Substitutions in a minibinder against the Obg domain of Streptococcus pneumoniae GTPase Obg

The starting design was a 63-residue, three-helix minibinder that lay with its second helix across strands and neighbouring loops of the Obg domain of Streptococcus pneumoniae GTPase Obg. All structures and outcomes here came from computational prediction, and none from experiment.

Target sequence: MFLDTAKIKVKAGNGGDGMVAFRREKYVPNGGPWGGDGGRGGNVVFVVDEGLRTLMDFRYNRHFKADSGEKGMTKGMHGRGAEDLRVRVPQGTTVRDAETGKVLTDLIEHGQEFIVAHGGRGGRGNIRFATPKNPAPEISENGEPGQERELQLELKIL

Starting design: DLSIEEKQKIIKIIAKEFVKIKKKYKKNPKKYKQEYEDLRDILYNLDYKYFGNTDFVDELLKQ

Predicted complex (target, then binder):
């Protein structure tokens, strides 16, 4: 039995920062909070494709980075979430965390999908932090970083 | 075959445990890193398996 292998690096997208913004309204000099949340970062998702037979493409393309979410906006509008980065892998691929040696999944069925790196959560805008003591806060939350990991891909070849 | 409500309830239960582990991880990262990462992977992949995205978990954890 021969084992086809590849080592790759995946980086999910960061969440976008939340926004600090203030509503301008008639008869309200300072207005209430109006900053929206940042969008989520994109996941890195493996998708099984039965038409792929080797890991050869992963010997040449070893870095996969999903897009980050956009910053929050005014009017309580959320920043745009990033699309997931979908990476096709051969049927029968075992995915192992290269740092720990742990098997994350076995990708067996055509069309099976698995998140190998989770995108960061979007940060909360200042609209989320209003309290009776501070009804128009000047604070927001930063987006969370996306997951970054190194993967060992393994495919048995007869 | 699980209903939508049953799927959401399962995710909520796991998310409650994830929040607890996340707090422990923030206080002592070296001790809880593996448990935190394992539970995060389980939680988000289950959401993705059930609903095709991770929006439900993302909204739960914002609260």
């Amino acid at each position: 039995m021969f084992l086809d292998t590849a080592k790759i690096k995946v980086k999910a997208g960061n969440g976008g920062d939340g926004m600090v913004a203030f509503r301008r309204e008639k008869y309200v000099p300072n207005g209430g909070p109006w900053g929206g949340d940042g969008g989520r970062g994109g996941n890195v998702v493996f998708v099984v494709d039965e038409g792929l037979r080797t890991l050869m493409d992963f010997r040449y393309n070893r870095h996969f980075k999903a897009d980050s979410g956009e910053k929050g906006m005014t009017k309580g509008m959320h920043g745009r979430g990033a699309e997931d980065l979908r990476v096709r892998v051969p049927q029968g691929t075992t995915v192992r965390d290269a740092e720990t040696g742990k098997v994350l999944t076995d990708l067996i069925e055509h069309g099976q999908e698995f998140i190998v790196a989770h995108g960061g959560r979007g940060g909360r805008g200042n609209i989320r932090f209003a309290t009776p003591k501070n009804p128009a806060p000047e604070i927001s939350e930063n987006g969370e970083p996306g997951q970054e990991r190194e993967l060992q891909l393994e495919l048995k070849i007869l | 075959d699980l209903s939508i409500e049953e799927k959401q309830k399962i995710i909520k239960i796991i998310a409650k445990e994830f929040v607890k582990i996340k707090k422990k991880y923030k206080k002592n990262p070296k001790k809880y890193k593996q448990e935190y990462e394992d539970l995060r992977d389980i939680l988000y992949n289950l959401d993705y398996k059930y609903f095709g995205n991770t929006d439900f978990v993302d909204e739960l954890l914002k609260q």

On helix 2, binder Asn45 rested against target Phe114 and Ile115 and hydrogen-bonded to the Ile115 backbone. Binder Tyr48 lay on target Val45, Glu113 and Ile115, with hydrogen bonds to Arg86 and Glu113, while binder Tyr44 touched target His118. Salt bridges joined binder Lys22 to target Glu144, Lys33 to Glu99, Asp38 to Lys102, Asp41 to Arg149, Asp55 to Arg40 and Lys62 to Asp37. Binder Lys62 also sat near the like charge of target Arg128. This design served as the first lead.

1. The D41E + E59Q variant was predicted to associate with the target far less readily than the current lead. It could not be placed with confidence. Binder Asp41 had paired with target Arg149, whereas Glu59 on helix 3 had no consistent partner. Glutamate keeps the charge but adds a methylene, so the bridge may have depended on side-chain length, although a contribution from E59Q could not be excluded.

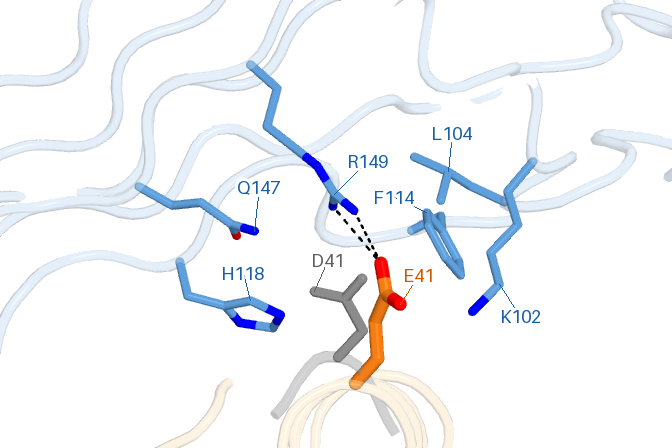
D41E near target Lys102, His118 and Arg149, with the old side chain in gray, the new one in orange and target residues in blue. Throughout, dashed lines are the polar contacts of just the one model drawn; a bond that most other predictions lack is treated as absent in the text.

2. Computed scoring placed N45Q + Y48M below the current lead. No reliable binding orientation emerged. Both substitutions fell where helix 2 met the target strand carrying Glu113 to Ile115. Glutamine could overshoot the backbone that binder Asn45 had reached, and methionine lacks the ring and hydroxyl with which Tyr48 had covered target Val45 and bonded to Arg86 and Glu113.

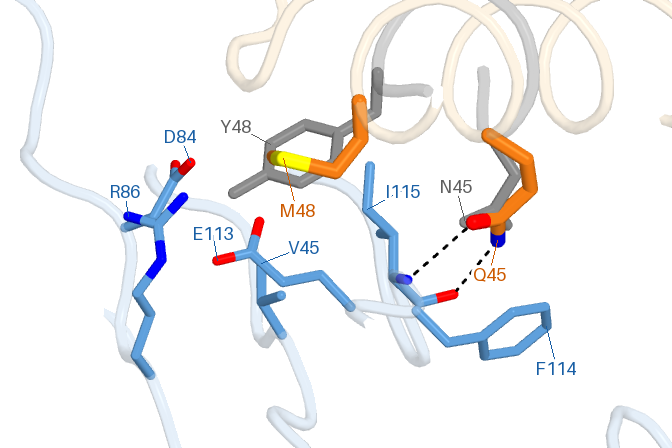
N45Q and Y48M with target Val45, Arg86, Glu113, Phe114 and Ile115.

3. K33L + Q34E + D38E + K62V left the binder's predicted potency about the same. Binder Leu33 gave up the bridge to target Glu99, while Glu34 and Glu38 both paired with target Lys102. Val62 only grazed target Arg121, shedding both the attraction to Asp37 and the repulsion from Arg128, and binder Asp58 gained a bridge to target Arg40. These gains and losses may have cancelled, and the starting design remained the lead.

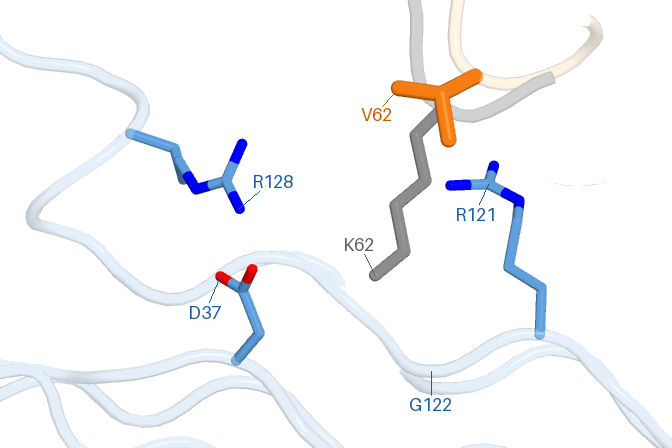
K62V with target Asp37, Arg121 and Arg128.

4. The D41Y + N45F variant was expected to associate much less readily than the current lead. Its position on the target was unresolved. Two small polar residues, one turn apart on helix 2, had become aromatic. Tyrosine offers no charge for target Arg149, and the phenylalanine side chain cannot hydrogen-bond to the target Ile115 backbone. The rings may also have been too bulky.

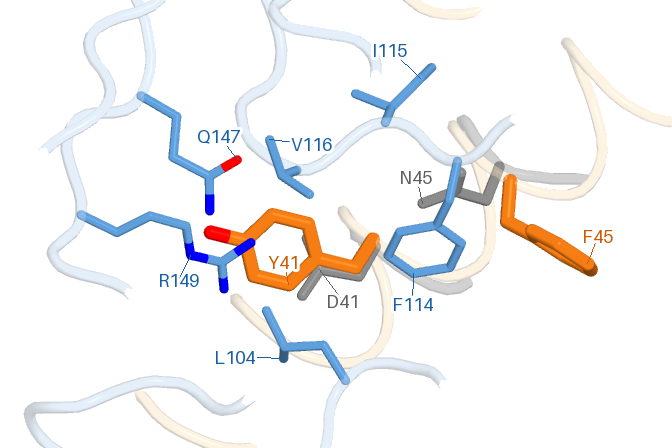
D41Y and N45F laid onto the earlier design's pose, beside target Phe114, Ile115 and Arg149.

5. D41W + N45W scored far below the current lead in predicted binding. Again no dependable complex was obtained. Tryptophan at these two binder positions removed the carboxylate that had met target Arg149 and the amide that had met Ile115. Although target Leu104 and Phe114 offered hydrophobic surface nearby, the result suggested that extra bulk could not stand in for the polar contacts.

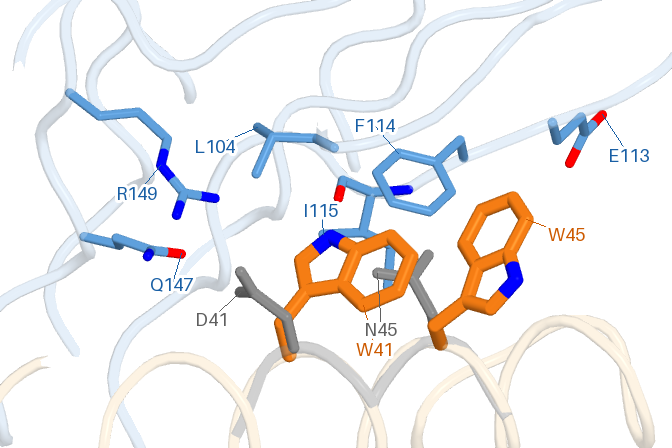
D41W and N45W superimposed on the earlier design's pose, with target Leu104, Phe114, Ile115 and Arg149.

6. N45D + D55Y was predicted to render the binder far less potent. The variant had no well-defined placement. Aspartate matches asparagine in size but cannot donate a hydrogen bond, and it would have put a charge against target Phe114 and Ile115. On helix 3, tyrosine removed the acid that had paired with target Arg40. Either change could have been responsible.

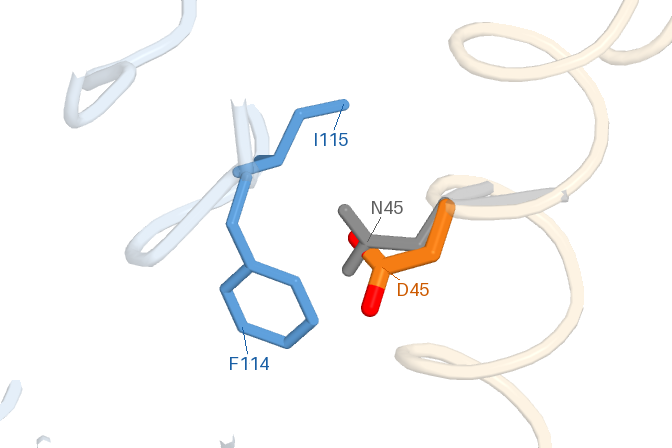
N45D laid onto the earlier design's pose, next to target Phe114 and Ile115.

7. The T54V + L61V variant was predicted to associate more readily than the current lead. Binder Thr54, in the loop before helix 3, had only brushed target Arg40, Asn43 and Ile115. Val54 settled against target Arg40, plausibly because a methyl suited the arginine's aliphatic stem better than a hydroxyl did. Binder Asp58 also gained a bridge to that arginine, while position 61 made no persistent contact before or after. Both substitutions were carried forward.

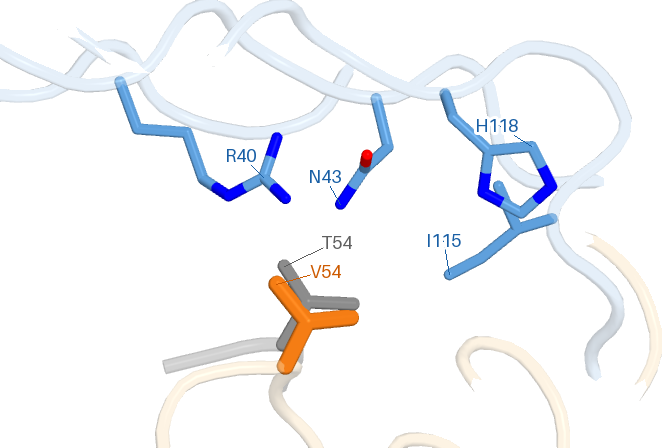
T54V among target Arg40, Asn43, Ile115 and His118.

8. In modelled binding, I4V + E17D + K22D + L43V placed above the current lead. In that lead, binder Lys22 on helix 1 had sat near the like charge of target Arg121, and Asp22 turned this repulsion into a salt bridge. Binder Tyr36 gained hydrogen bonds to target Arg121 and Glu144, though binder Lys26 now approached Arg121. The other three positions stayed off the target, making the charge reversal the likeliest cause without proving it. All four substitutions were kept.

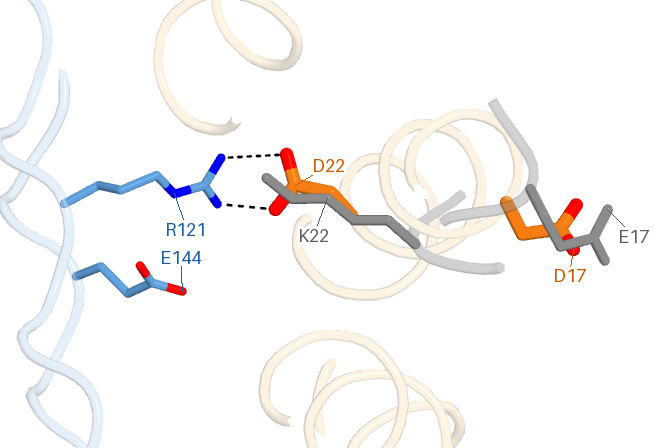
K22D and E17D, shown with target Arg121 and Glu144.

9. E37L + D58P made the binder much less potent by prediction. No trustworthy orientation was found. Binder Glu37 had hydrogen-bonded to target Gln147 and Asp58 had bridged to target Arg40, and neither new side chain could do the same. Proline also lacks the backbone NH used in helical hydrogen bonding and may have distorted helix 3.

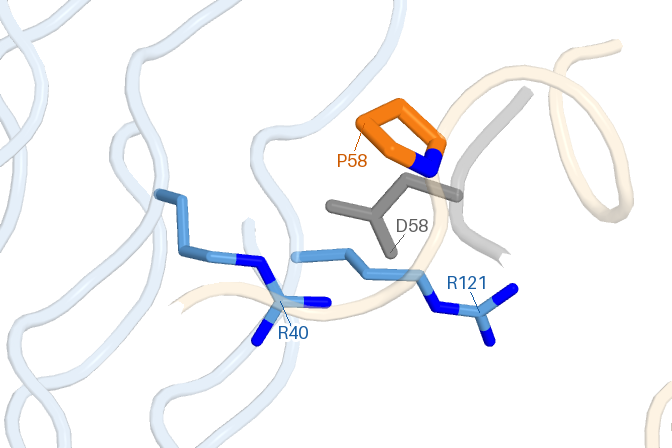
D58P superimposed on the earlier design's pose, near target Arg40 and Arg121.

10. The R40N + K62W variant was computed to associate far less readily than the current lead. Binder Arg40 had lain against target His118, bonded to the backbone of His118 and Gly119, and paired with Glu144, while Lys62 had been near target Arg128. The variant docked differently, with Asn40 against target Met77 and His78, and Trp62 against target Arg40, Arg80 and Gly81. Losing the long basic side chain may have loosened the original arrangement, or tryptophan may have favored the other one.

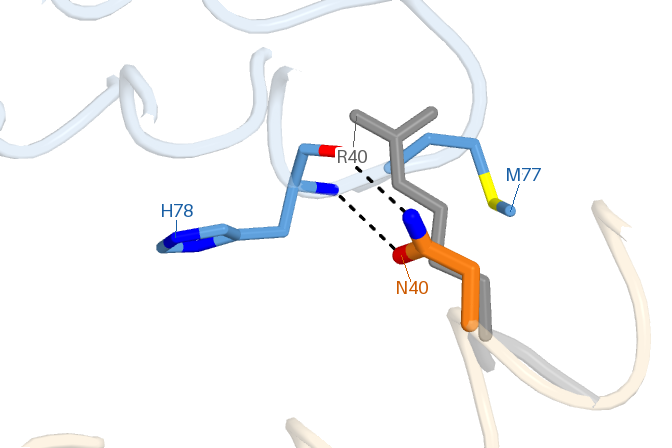
R40N with target Met77 and His78, the old binder laid onto the new pose.

11. Scoring put the predicted binding of D22E + K62D above that of the current lead. Near the end of helix 3, Asp62 replaced the repulsion from target Arg128 with salt bridges to Arg124 and Arg128, plus a backbone hydrogen bond with Arg124. Binder Glu22 kept the bridge to target Arg121 but came near Glu144. Hydrogen bonds from binder Tyr36 to target Arg121, Glu37 to Gln147 and Arg40 to the His118 backbone were lost. The new charge pairs at position 62 probably outweighed these costs, and this variant became the lead.

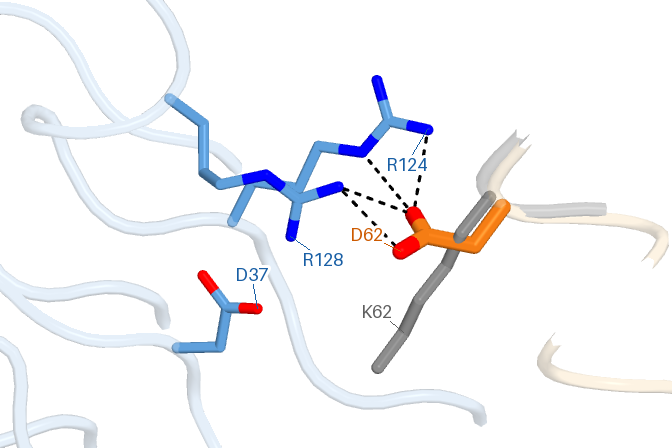
K62D with target Asp37, Arg124 and Arg128.

12. D58V + D62N was expected to leave the binder far less potent. Binder Asp58 had bridged to target Arg40 and rested on Arg121, but Val58 only skimmed Arg121. Asn62 lost the bridges to target Arg124 and Arg128 despite its similar shape. Binder Tyr44 shifted from target Arg40 to His118, Val54 came off target Arg40, and Glu37 regained target Gln147. Helix 3 appeared to need negative charge to hold this arginine-rich surface.

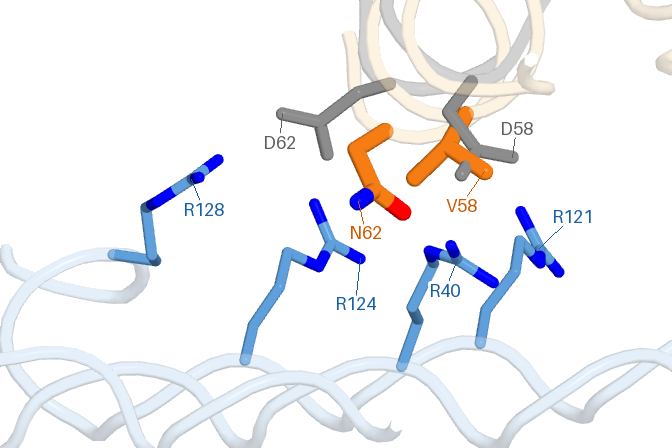
D58V and D62N with target Arg40, Arg121, Arg124 and Arg128.

13. The V61A + D62K variant was predicted to associate much less readily than the current lead. Binder Val61 had by now come to rest on target Arg121, and Ala61 kept that contact. Lys62 traded the two arginine bridges for one to target Asp37 and again faced Arg128. Binder Glu37 bonded to target Gln147 and Asp58 leaned on target Arg40, but these additions seemingly could not offset the charge reversal, the more probable cause.

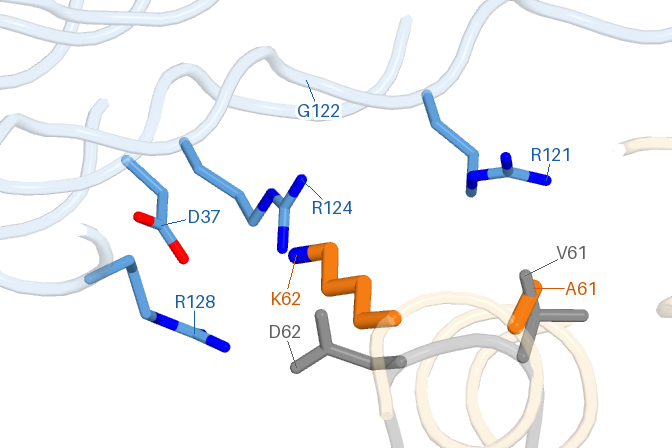
V61A and D62K with target Asp37, Arg121, Arg124 and Arg128.

14. Q8R + E22N ranked below the current lead in predicted binding. Binder position 8 stayed clear of the target. Asn22 made only glancing contact with target Arg121, where Glu22 had formed a salt bridge. The drop came despite new bridges from binder Lys26 to target Glu141 and from binder Arg40 to target Glu144, which was consistent with a preference for an acid at position 22.

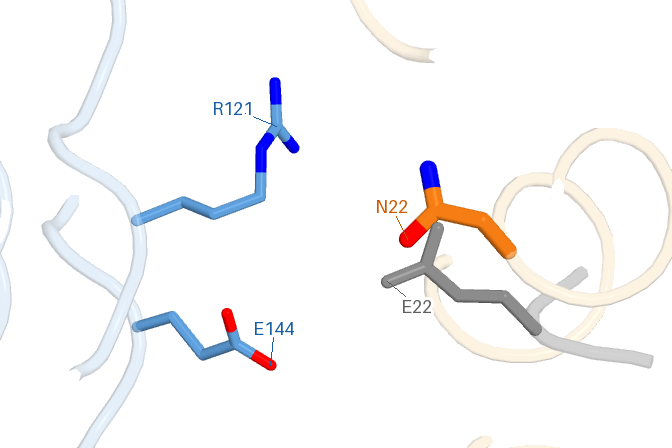
E22N beside target Arg121 and Glu144.

15. E22D + K26N + R40E + D41E rendered the binder far less potent in the prediction. The complex could not be modelled with confidence. Asp22 had been compatible with an earlier lead, and Asn26 removed a positive charge near target Arg121, so helix 2 seemed the likelier source. There, Glu40 replaced the arginine lying on target His118 with an acid that might repel Glu144. Glu41 lengthened the side chain that had engaged target His118 and Arg149, as in variant 1.

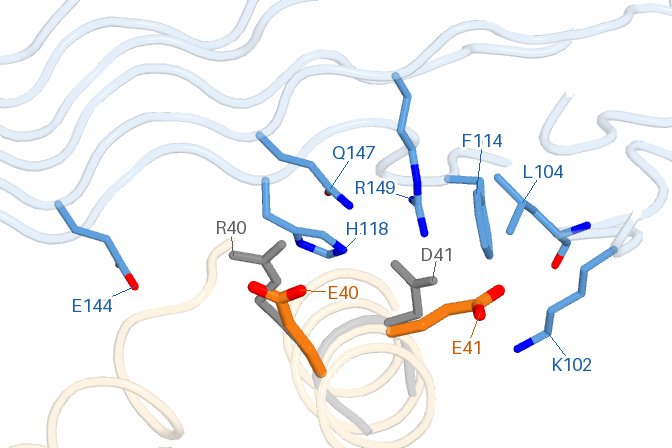
R40E and D41E laid onto the earlier design's pose, with target His118, Glu144, Gln147 and Arg149.

16. The E22N + R40K variant was expected to associate far less readily than the current lead. Binder Asn22 lost touch with target Arg121. Lys40 stayed on target His118 and paired with Glu144, while binder Glu37 and Asp41 bonded to target Gln147 and Tyr44 met His118. The fall was larger than in variant 14, hinting that lysine was a poor substitute for arginine, but the contacts did not explain its size.

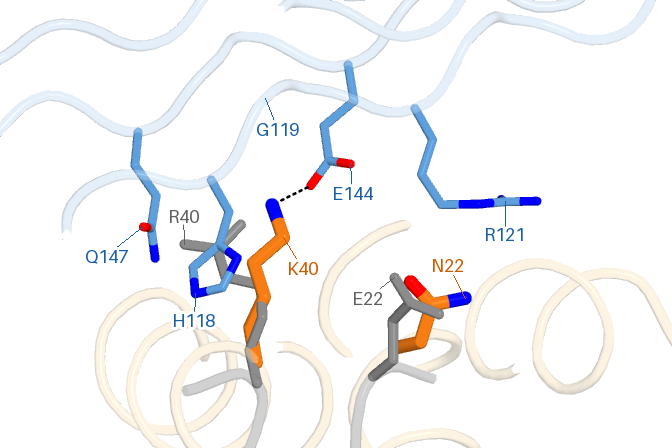
E22N and R40K with target His118, Arg121, Glu144 and Gln147.

17. Computed scoring placed F18L + D38E far below the current lead. Binder Phe18 had lightly touched target Arg121 and Leu18 did not, while Glu38 preserved the bridge to target Lys102. Binder Tyr44 exchanged its hydrogen bond to target Arg40 for contact with His118, and binder Arg40 paired with target Glu144. These small shifts did not account for the result. Since D38E had been tolerated within variant 3, Phe18 may have been supporting the binder's own fold.

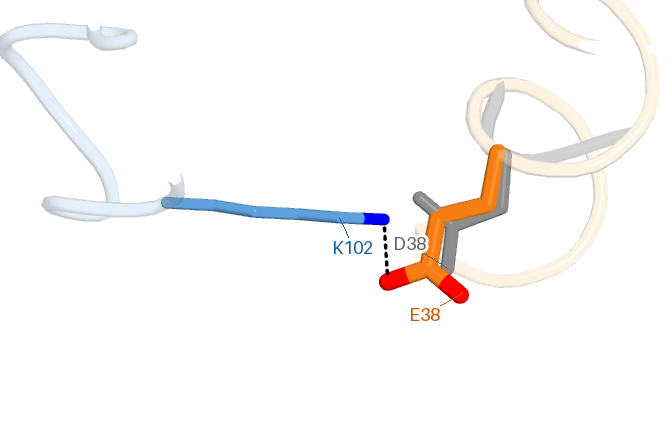
D38E beside target Lys102.

Variant 11 was the best design overall, with a confidently modelled interface and predicted binding far better than that of the start. It carried I4V + E17D + K22E + L43V + T54V + L61V + K62D.

Final design: DLSVEEKQKIIKIIAKDFVKIEKKYKKNPKKYKQEYEDLRDIVYNLDYKYFGNVDFVDELVDQ

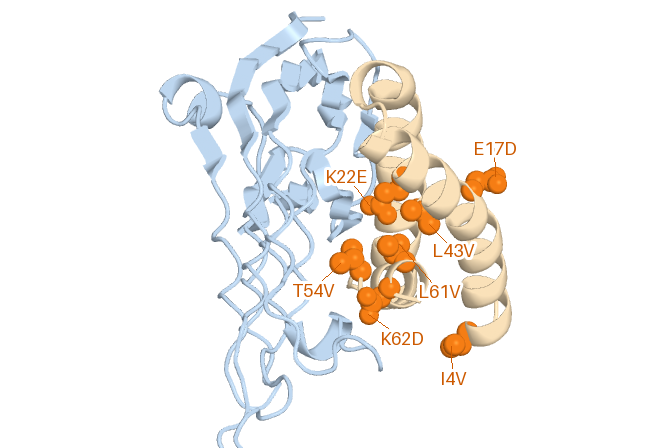
The whole final complex, with the target in pale blue, the binder in pale orange and side chains that differ from the start as orange spheres.

For this target, the predictions favored a closely fitted helix 2 flanked by acidic side chains. Binder Asp41 supplied a short acid for target Arg149 and His118, Asn45 a small neutral amide for the Ile115 backbone, and Tyr48 a ring and hydroxyl for the patch formed by Val45, Arg86, Glu113 and Ile115. Binder Arg40 lay on target His118, Tyr44 bonded to target Arg40 and Arg121, and either acid at binder position 38 reached target Lys102.

Around this core, the predictions favored meeting the target's arginines with carboxylates: Asp or Glu at binder position 22 for Arg121, Asp58 for Arg40, and Asp62 for Arg124 and Arg128. Binder Val54 and Val61 added compact nonpolar contacts with target Arg40 and Arg121, respectively. The predictions disfavored neutral or basic replacements for those acids, longer or aromatic residues at binder positions 41 and 45, proline within helix 3, and replacement of binder Arg40, Tyr48 or possibly Phe18. Because every variant combined substitutions, each single-position preference remained an inference.